# Refining a minibinder against a bacterial HIT family protein

The binder covers a patch of a bacterial HIT family protein where an exposed strand runs beside a helix. The strand offers backbone hydrogen bonds, while the helix mixes leucines with charged side chains.

Target sequence: MDCCVFCELETVLTENDLAKAFYDNNPVSEGHVLIVPKRHVEDYFALTTDEKNAIDDLLLKCKVDLDDRYTPAGYNIGVNCGKDAGQTIFHCHVHLIPRYIGDVADPTGGVRGVIPEKQNYKS

Starting binder: QSSRFRITARAEERNGRLRIYLELISPSGRKYRLTHLVPAERARERGGMSPEEYAYDLAYRYARALQ

Here is the predicted structure of the unmutated complex.
């Protein structure tokens, strides 16, 4: 049976009725978590309202856990929707990325860095 | 008020892991039901808590964040 890697994932950090969360196998920072719907749905815009609520609940739950375990200085949250936005696995996954003081020289702009030349808005 | 959640928490230990079941009911009646899976030693690292004590500690921290 051909199944999506996120559909078949059994070892998760936390889950509720409609969503599950687990550590990214290729983390960009310590504690990097992915949160996905249990249903195979390709992007964020195809989620039901109940699925969005379930994901939001796990986002907060995971933040509480990560705060306790790693004490990060901040977070980035993001979703890649579509190939040209960098999506490579077509099962919706929300990134929760802990940030730490000094992990980059100048973090100003945050998620604007998806287009690197546009990250620093002061210039 | 932050202390008005109804909380039920339970923990099962197997194969070096704790599986924690949480149900939180907000003052408005919204239910949050989830499971959480951690290494069994996590409770010991937190001051020697029993699995059940650890489960409630986790639930209370989550309840505070929900407010």
């Amino acid at each position: 049976m051909d199944c999506c890697v996120f559909c078949e994932l059994e070892t998760v950090l936390t889950e509720n009725d409609l969503a599950k969360a687990f550590y990214d196998n290729n983390p960009v920072s310590e504690g990097h978590v992915l949160i996905v719907p249990k249903r195979h749905v390709e992007d964020y815009f195809a989620l039901t309202t109940d699925e969005k609520n379930a994901i939001d609940d796990l986002l907060l739950k995971c933040k509480v856990d990560l705060d306790d375990r790693y004490t990060p200085a901040g977070y980035n949250i993001g979703v890649n929707c579509g190939k040209d936005a960098g999506q490579t696995i077509f099962h919706c996954h929300v990134h929760l990325i802990p940030r730490y003081i000094g992990d980059v020289a100048d973090p100003t702009g945050g998620v604007r860095g998806v287009i690197p030349e546009k990250q620093n808005y002061k210039s | 008020q932050s202390s008005r959640f109804r909380i039920t928490a339970r923990a099962e230990e197997r194969n070096g892991r704790l599986r924690i079941y949480l149900e939180l009911i907000s003052p408005s009646g919204r239910k949050y039901r989830l499971t959480h899976l951690v290494p069994a030693e996590r409770a010991r690292e937190r001051g020697g808590m029993s699995p059940e004590e650890y489960a409630y500690d986790l639930a209370y921290r989550y309840a505070r964040a929900l407010q």

Every structure and effect described here is a model's prediction, plausible but untested by experiment.

The 67-residue binder lays its third strand along target Leu13 to Glu15 and its second helix against target Leu60, Lys61 and Asp68. Each candidate makes replacements in the baseline, the best binder so far, and is compared with it.

## Candidate 1

Ala65→Trp enlarges a second-helix residue that rests on target Leu60. As far as predicted binding goes, it is severely detrimental. The model finds no reliable placement for the binder, probably because an indole ring cannot fit where a methyl group sits.

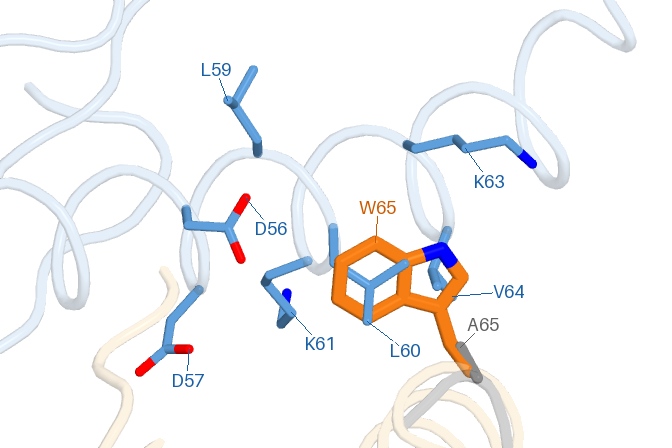
Ala65→Trp near target Leu60, Lys61 and Val64, with the old side chain gray, the new one orange and target residues blue. Only one of the repeated predictions is pictured each time, with dashes for its possible hydrogen bonds; the text counts only contacts that most of the models share.

## Candidate 2

Arg17→Lys and Arg19→Lys alter residues that graze target Thr11 and Glu15, respectively. Alongside come Leu37→Lys, where the backbone pairs with target Leu13, and Leu66→Met, which touches target Leu60. Introduced into the baseline, the four produce a large predicted loss in binding. No dependable pose emerges, and no single replacement can be blamed.

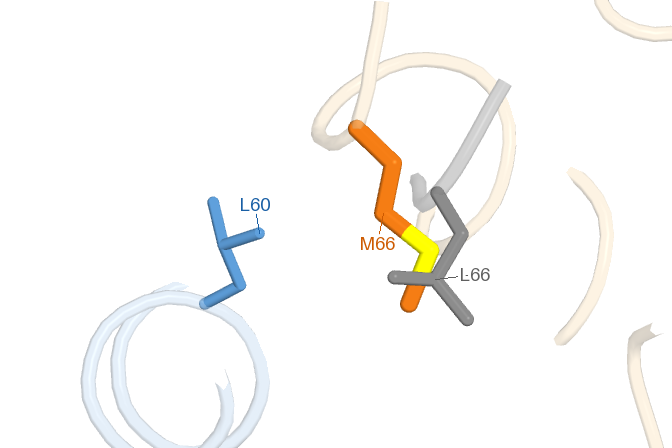
Leu66→Met beside target Leu60.

## Candidate 3

Leu37→Asn changes a third-strand residue whose backbone hydrogen-bonds to target Leu13. Once it is introduced, the modelled interaction strengthens. Asn37 keeps that pairing and adds a hydrogen bond to the backbone of target Val12, so a short amide seems to suit the exposed strand edge. This becomes the baseline.

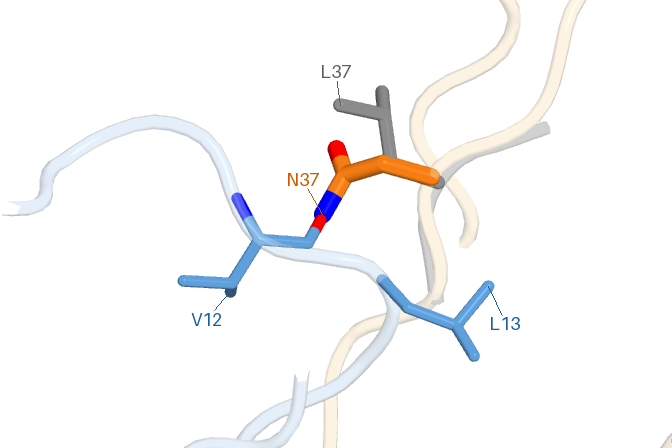
Leu37→Asn with target Val12 and Leu13.

## Candidate 4

Leu22→Gln alters a residue brushing target Lys61, and Leu34→Phe one lying against target Asn16 and Lys61. His36→Met removes hydrogen bonds to target Leu13 and Lys61, while Arg42→Trp removes a positive charge beside target Arg69. For predicted binding, the set is beneficial.

Gln22 hydrogen-bonds to target Lys61, and Met36 lies against target Thr14. Phe34 spreads across target Thr14, Asn16, Asp57, Leu58 and Lys61, and Trp42 covers target Leu13, Tyr23 and Arg69. Binder Glu45 gains a salt bridge to that arginine.

Broader packing and relief of repulsion plausibly outweigh the costs: binder Thr35, Asn37 and Tyr62 each lose a hydrogen bond, and binder Asp57 approaches the like-charged target Asp68. All four replacements enter the baseline, sharing the credit.

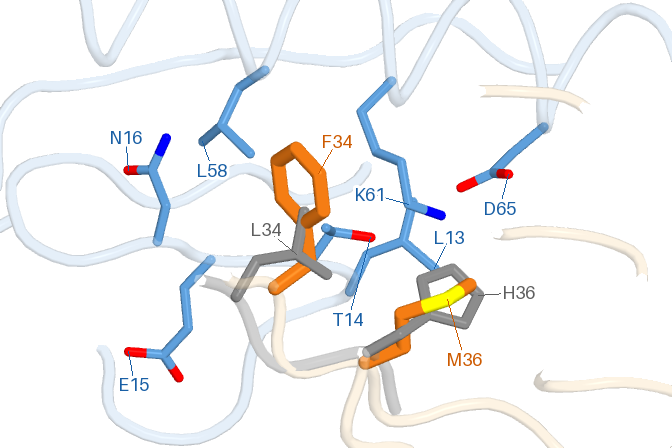
Leu34→Phe and His36→Met among target Leu13, Thr14, Asn16, Leu58 and Lys61.

## Candidate 5

Arg30→Tyr and Arg46→Glu replace the salt-bridge partners of target Asp57 and Asp68, respectively. They come with Tyr32→Gln, also against target Asp57, and Thr35→Val, where the backbone pairs with target Glu15. Together they produce a steep loss in computed binding.

Gln32 hydrogen-bonds to target Asp57 and Val35 keeps the pairing, but Tyr30 hardly reaches its aspartate and Glu46 faces a like charge. Losing both salt bridges is a likely cause, though neither is tested alone.

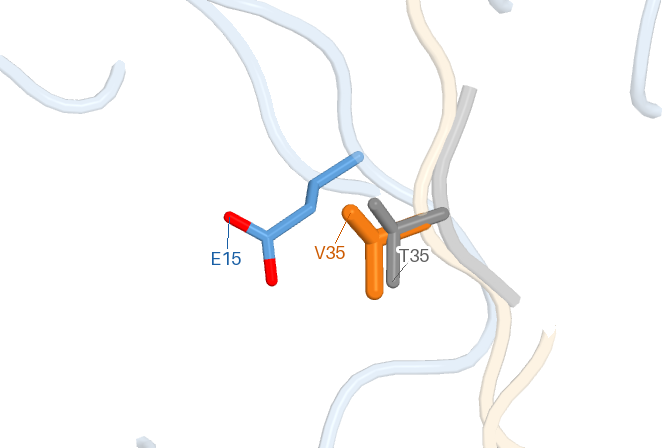
Thr35→Val beside target Glu15.

## Candidate 6

Trp42→Lys replaces the first-helix ring covering target Leu13, Tyr23 and Arg69. With it in place, the predicted interaction weakens. Lys42 only grazes target Arg69, and binder Glu45 loses its salt bridge. This site appears to prefer a broad, uncharged side chain to a positive one.

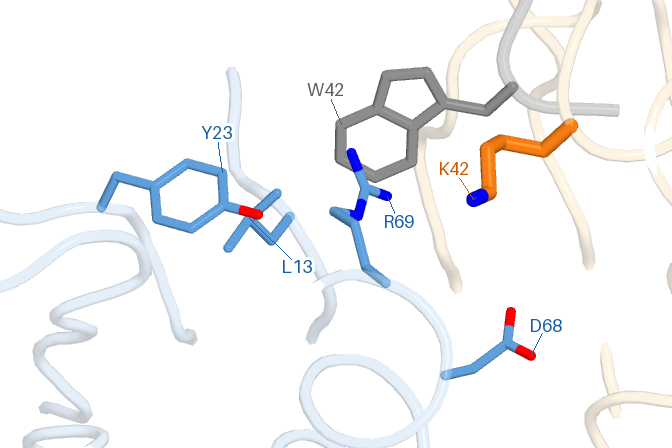
Trp42→Lys near target Leu13, Tyr23, Asp68 and Arg69.

## Candidate 7

Ala65→Val adds two methyl groups at the contact with target Leu60. In terms of expected binding, it is highly detrimental, leaving no trustworthy pose. As with tryptophan, crowding is the likely problem, and valine's branching also suits helices poorly.

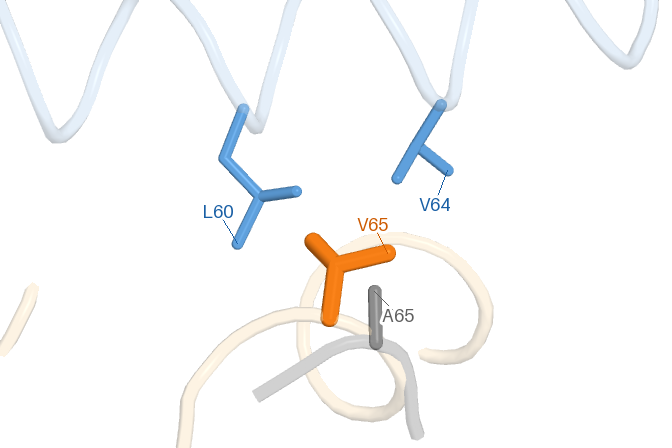
Ala65→Val beside target Leu60 and Val64.

## Candidate 8

Phe34→Arg puts a charge where the ring lies between the target's strand and helix, touching target Leu58 and Lys61 among others. Placed in the baseline, it produces a major predicted loss in binding. The model cannot dock it convincingly, perhaps because the charge would be partly buried beside that lysine.

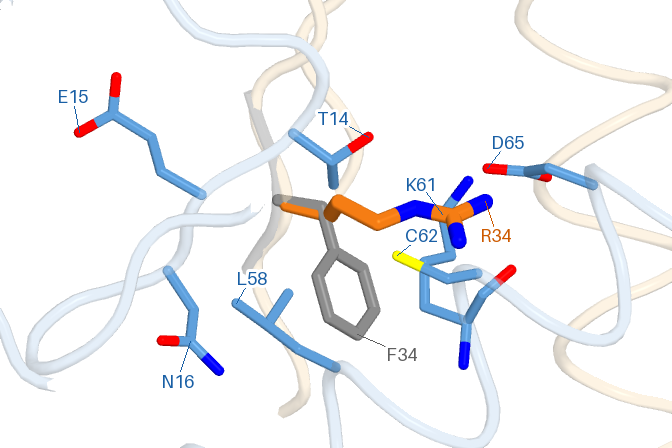
Phe34→Arg among target Thr14, Asn16, Leu58 and Lys61.

## Candidate 9

Phe34→Lys tries a slimmer cation in place of the same ring against target Leu58 and Lys61. Once it is introduced, the computed interaction weakens sharply. Again no pose is secure, suggesting that arginine's bulky tip is not the only difficulty.

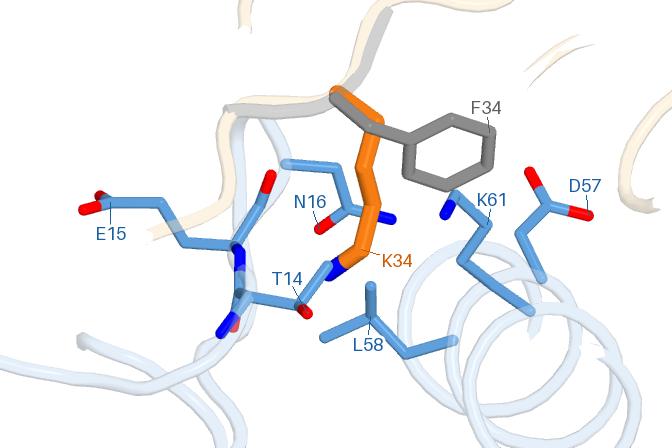
Phe34→Lys among target Thr14, Asn16, Asp57, Leu58 and Lys61.

## Candidate 10

Glu45→Ala trims the first-helix partner of target Arg69. As far as modelled binding goes, this is very detrimental. Ala45 makes no lasting target contact and the binder sits differently, so the salt bridge may help hold this pose.

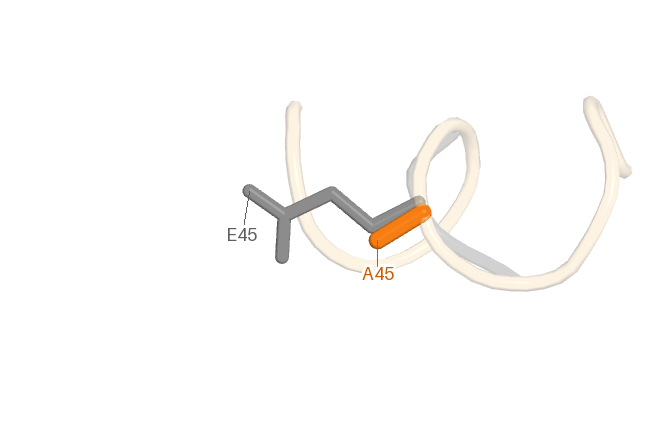
Glu45→Ala, with no target residue near enough to be drawn.

## Candidate 11

Gln22→Glu charges a hydrogen-bond partner of target Lys61. Tyr32→Met, Met36→Gln and Tyr62→His alter residues resting, respectively, on target Asp57, on Thr14, and on Leu60 and Lys61. The combination produces a large loss in predicted binding.

Glu22 forms a salt bridge with target Lys61, and Gln36 hydrogen-bonds to target Lys61 and Asp65. However, Met32 scarcely meets target Asp57, His62 leaves target Leu60, and binder Trp42 slips off target Leu13 and Tyr23. The new polar contacts apparently cannot repay the lost packing.

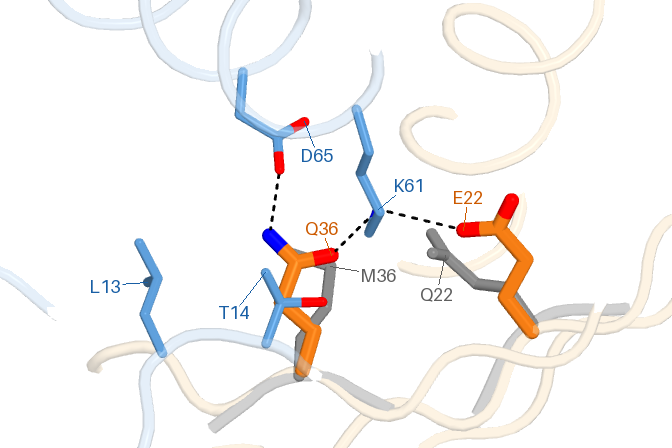
Met36→Gln and Gln22→Glu near target Leu13, Thr14, Lys61 and Asp65.

## Candidate 12

Thr35→Gln lengthens the residue whose backbone pairs with target Glu15. Once it is made, the modelled interaction weakens greatly, and no credible pose remains. A backbone contact does not explain this, though threonine's strong preference for strands may matter.

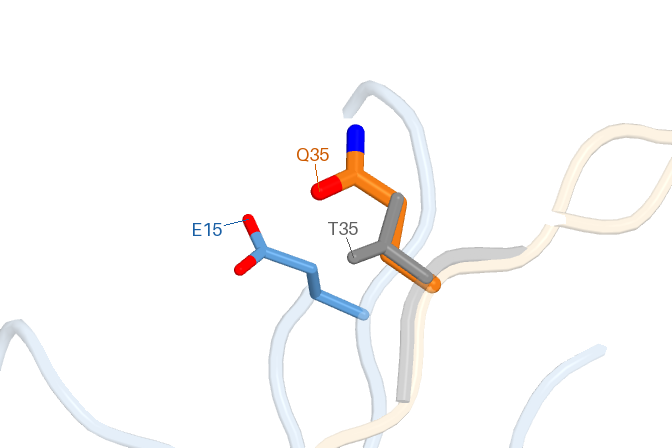
Thr35→Gln beside target Glu15.

## Candidate 13

Phe34→Gln offers a neutral amide in place of the ring on target Leu58 and Lys61. For predicted binding, it is strongly detrimental. The binder shifts, and Gln34 hydrogen-bonds to target Asn25 and the backbone of target Tyr23. The original site seems to reject polar side chains even without a charge.

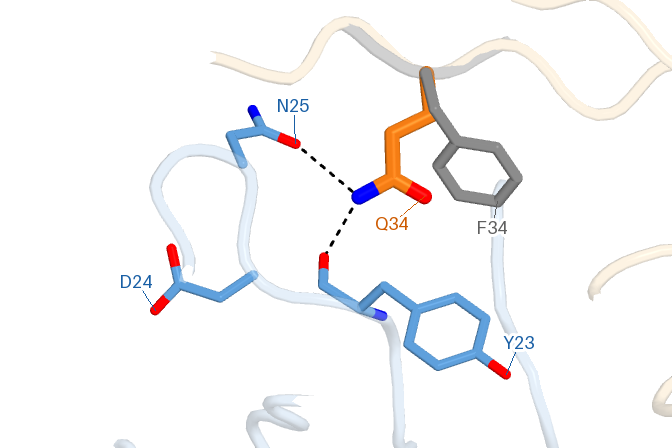
Phe34→Gln with target Tyr23, Asp24 and Asn25.

## Candidate 14

Tyr62→Asn shrinks a second-helix residue lying across target Leu60 and Lys61. Introduced into the baseline, it produces a heavy loss in expected binding. The placement becomes uncertain, probably because a short amide cannot cover the leucine and the lysine's hydrocarbon stem.

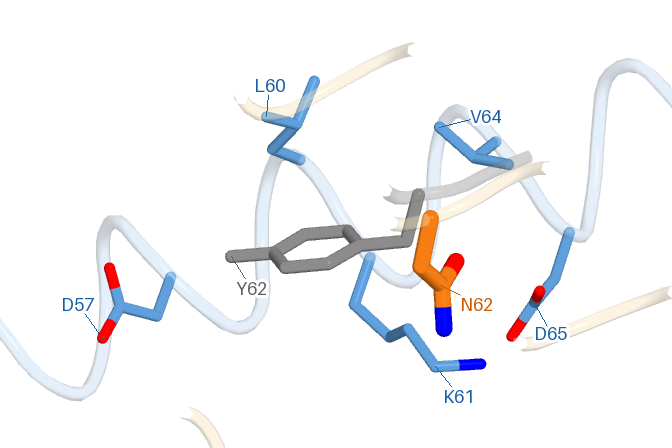
Tyr62→Asn near target Asp57, Leu60, Lys61 and Val64.

## Candidate 15

Glu45→Trp exchanges the acid paired with target Arg69 for an aromatic ring. With this replacement, the predicted interaction weakens drastically, and the model settles on no clear pose. Since small and large neutral residues both fare badly here, the negative charge probably matters.

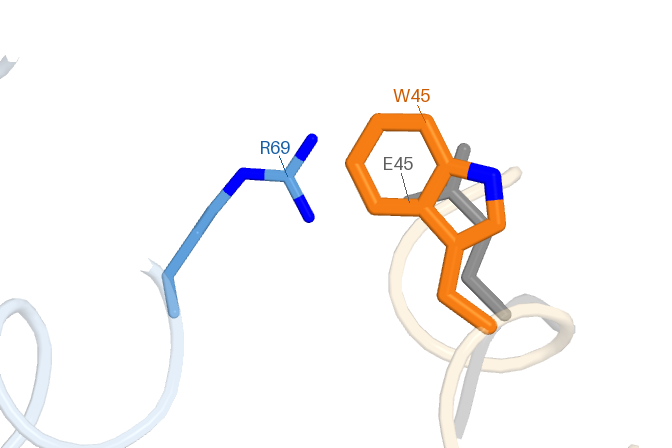
Glu45→Trp beside target Arg69.

## Candidate 16

Leu66→Phe enlarges a residue near the binder's end that touches target Leu60. As far as computed binding goes, it is severely detrimental. Phe66 finds no consistent contact, and binder Ala65 also loses target Leu60. The rigid ring may keep this helix end from seating.

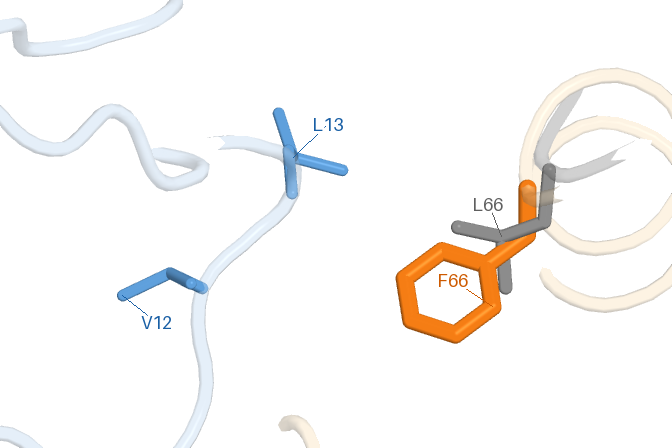
Leu66→Phe with target Val12 and Leu13.

## Candidate 17

Phe34→Ile substitutes a branched hydrocarbon for the ring touching target Thr14, Asn16, Asp57, Leu58 and Lys61. It produces essentially no net change in predicted binding.

Ile34 retains only the target Lys61 contact, and binder Gln22 loses its hydrogen bond. Meanwhile, binder Tyr62 regains its bond to the backbone of target Asp57, and binder Asp57 no longer crowds target Asp68. These shifts may cancel, and nonpolar character seems more important here than aromaticity. The baseline keeps Phe34.

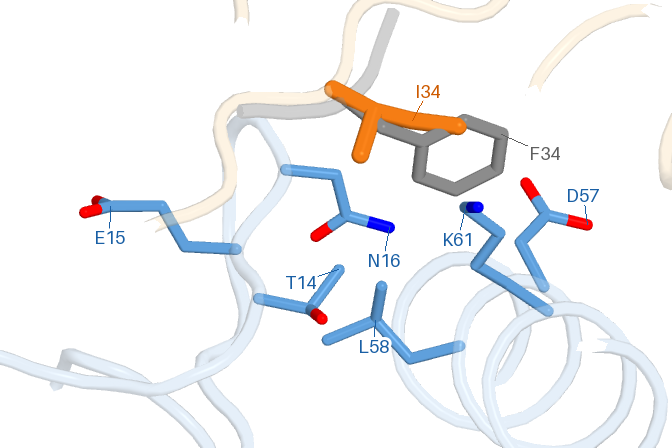
Phe34→Ile among target Thr14, Asn16, Asp57, Leu58 and Lys61.

## What this target wants from a binder

The best design is candidate 4, carrying Leu22→Gln, Leu34→Phe, His36→Met, Leu37→Asn and Arg42→Trp. It is predicted to bind far better than the starting binder, with a confidently modelled interface.

Final binder: QSSRFRITARAEERNGRLRIYQELISPSGRKYRFTMNVPAEWARERGGMSPEEYAYDLAYRYARALQ

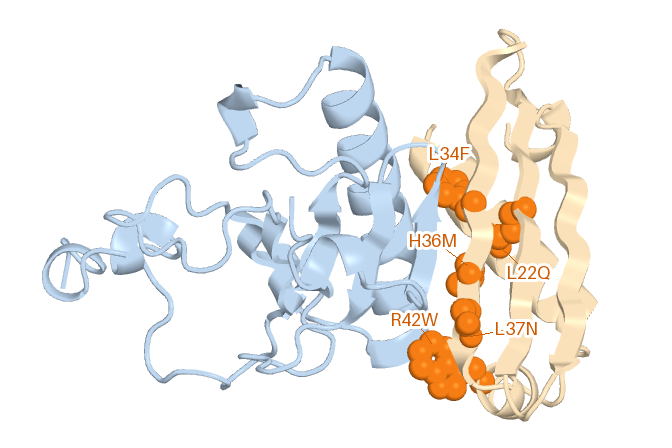
The final complex, with the target pale blue, the binder pale orange and side chains that differ from the start as orange spheres.

The predictions favor a binder strand paired with target Leu13 and Glu15 through Asn37 and Thr35. Binder position 34 needs a nonpolar side chain such as phenylalanine or isoleucine, and position 42 does well with tryptophan across target Leu13, Tyr23 and Arg69. Around target Leu60, they favor a tiny Ala65 flanked by Tyr62 and Leu66.

Opposite charges line this core. Binder Glu45 facing target Arg69 has the most direct support. Binder Arg30 facing target Asp57, and binder Arg46 and Arg61 facing target Asp68, look worth keeping, though none is tested alone. Neither are binder Gln22 and Met36.

The predictions argue against polar or positive residues at binder position 34, a cation at 42, glutamine at 35, added bulk at 65 or 66, and trading broad packing for a few polar contacts.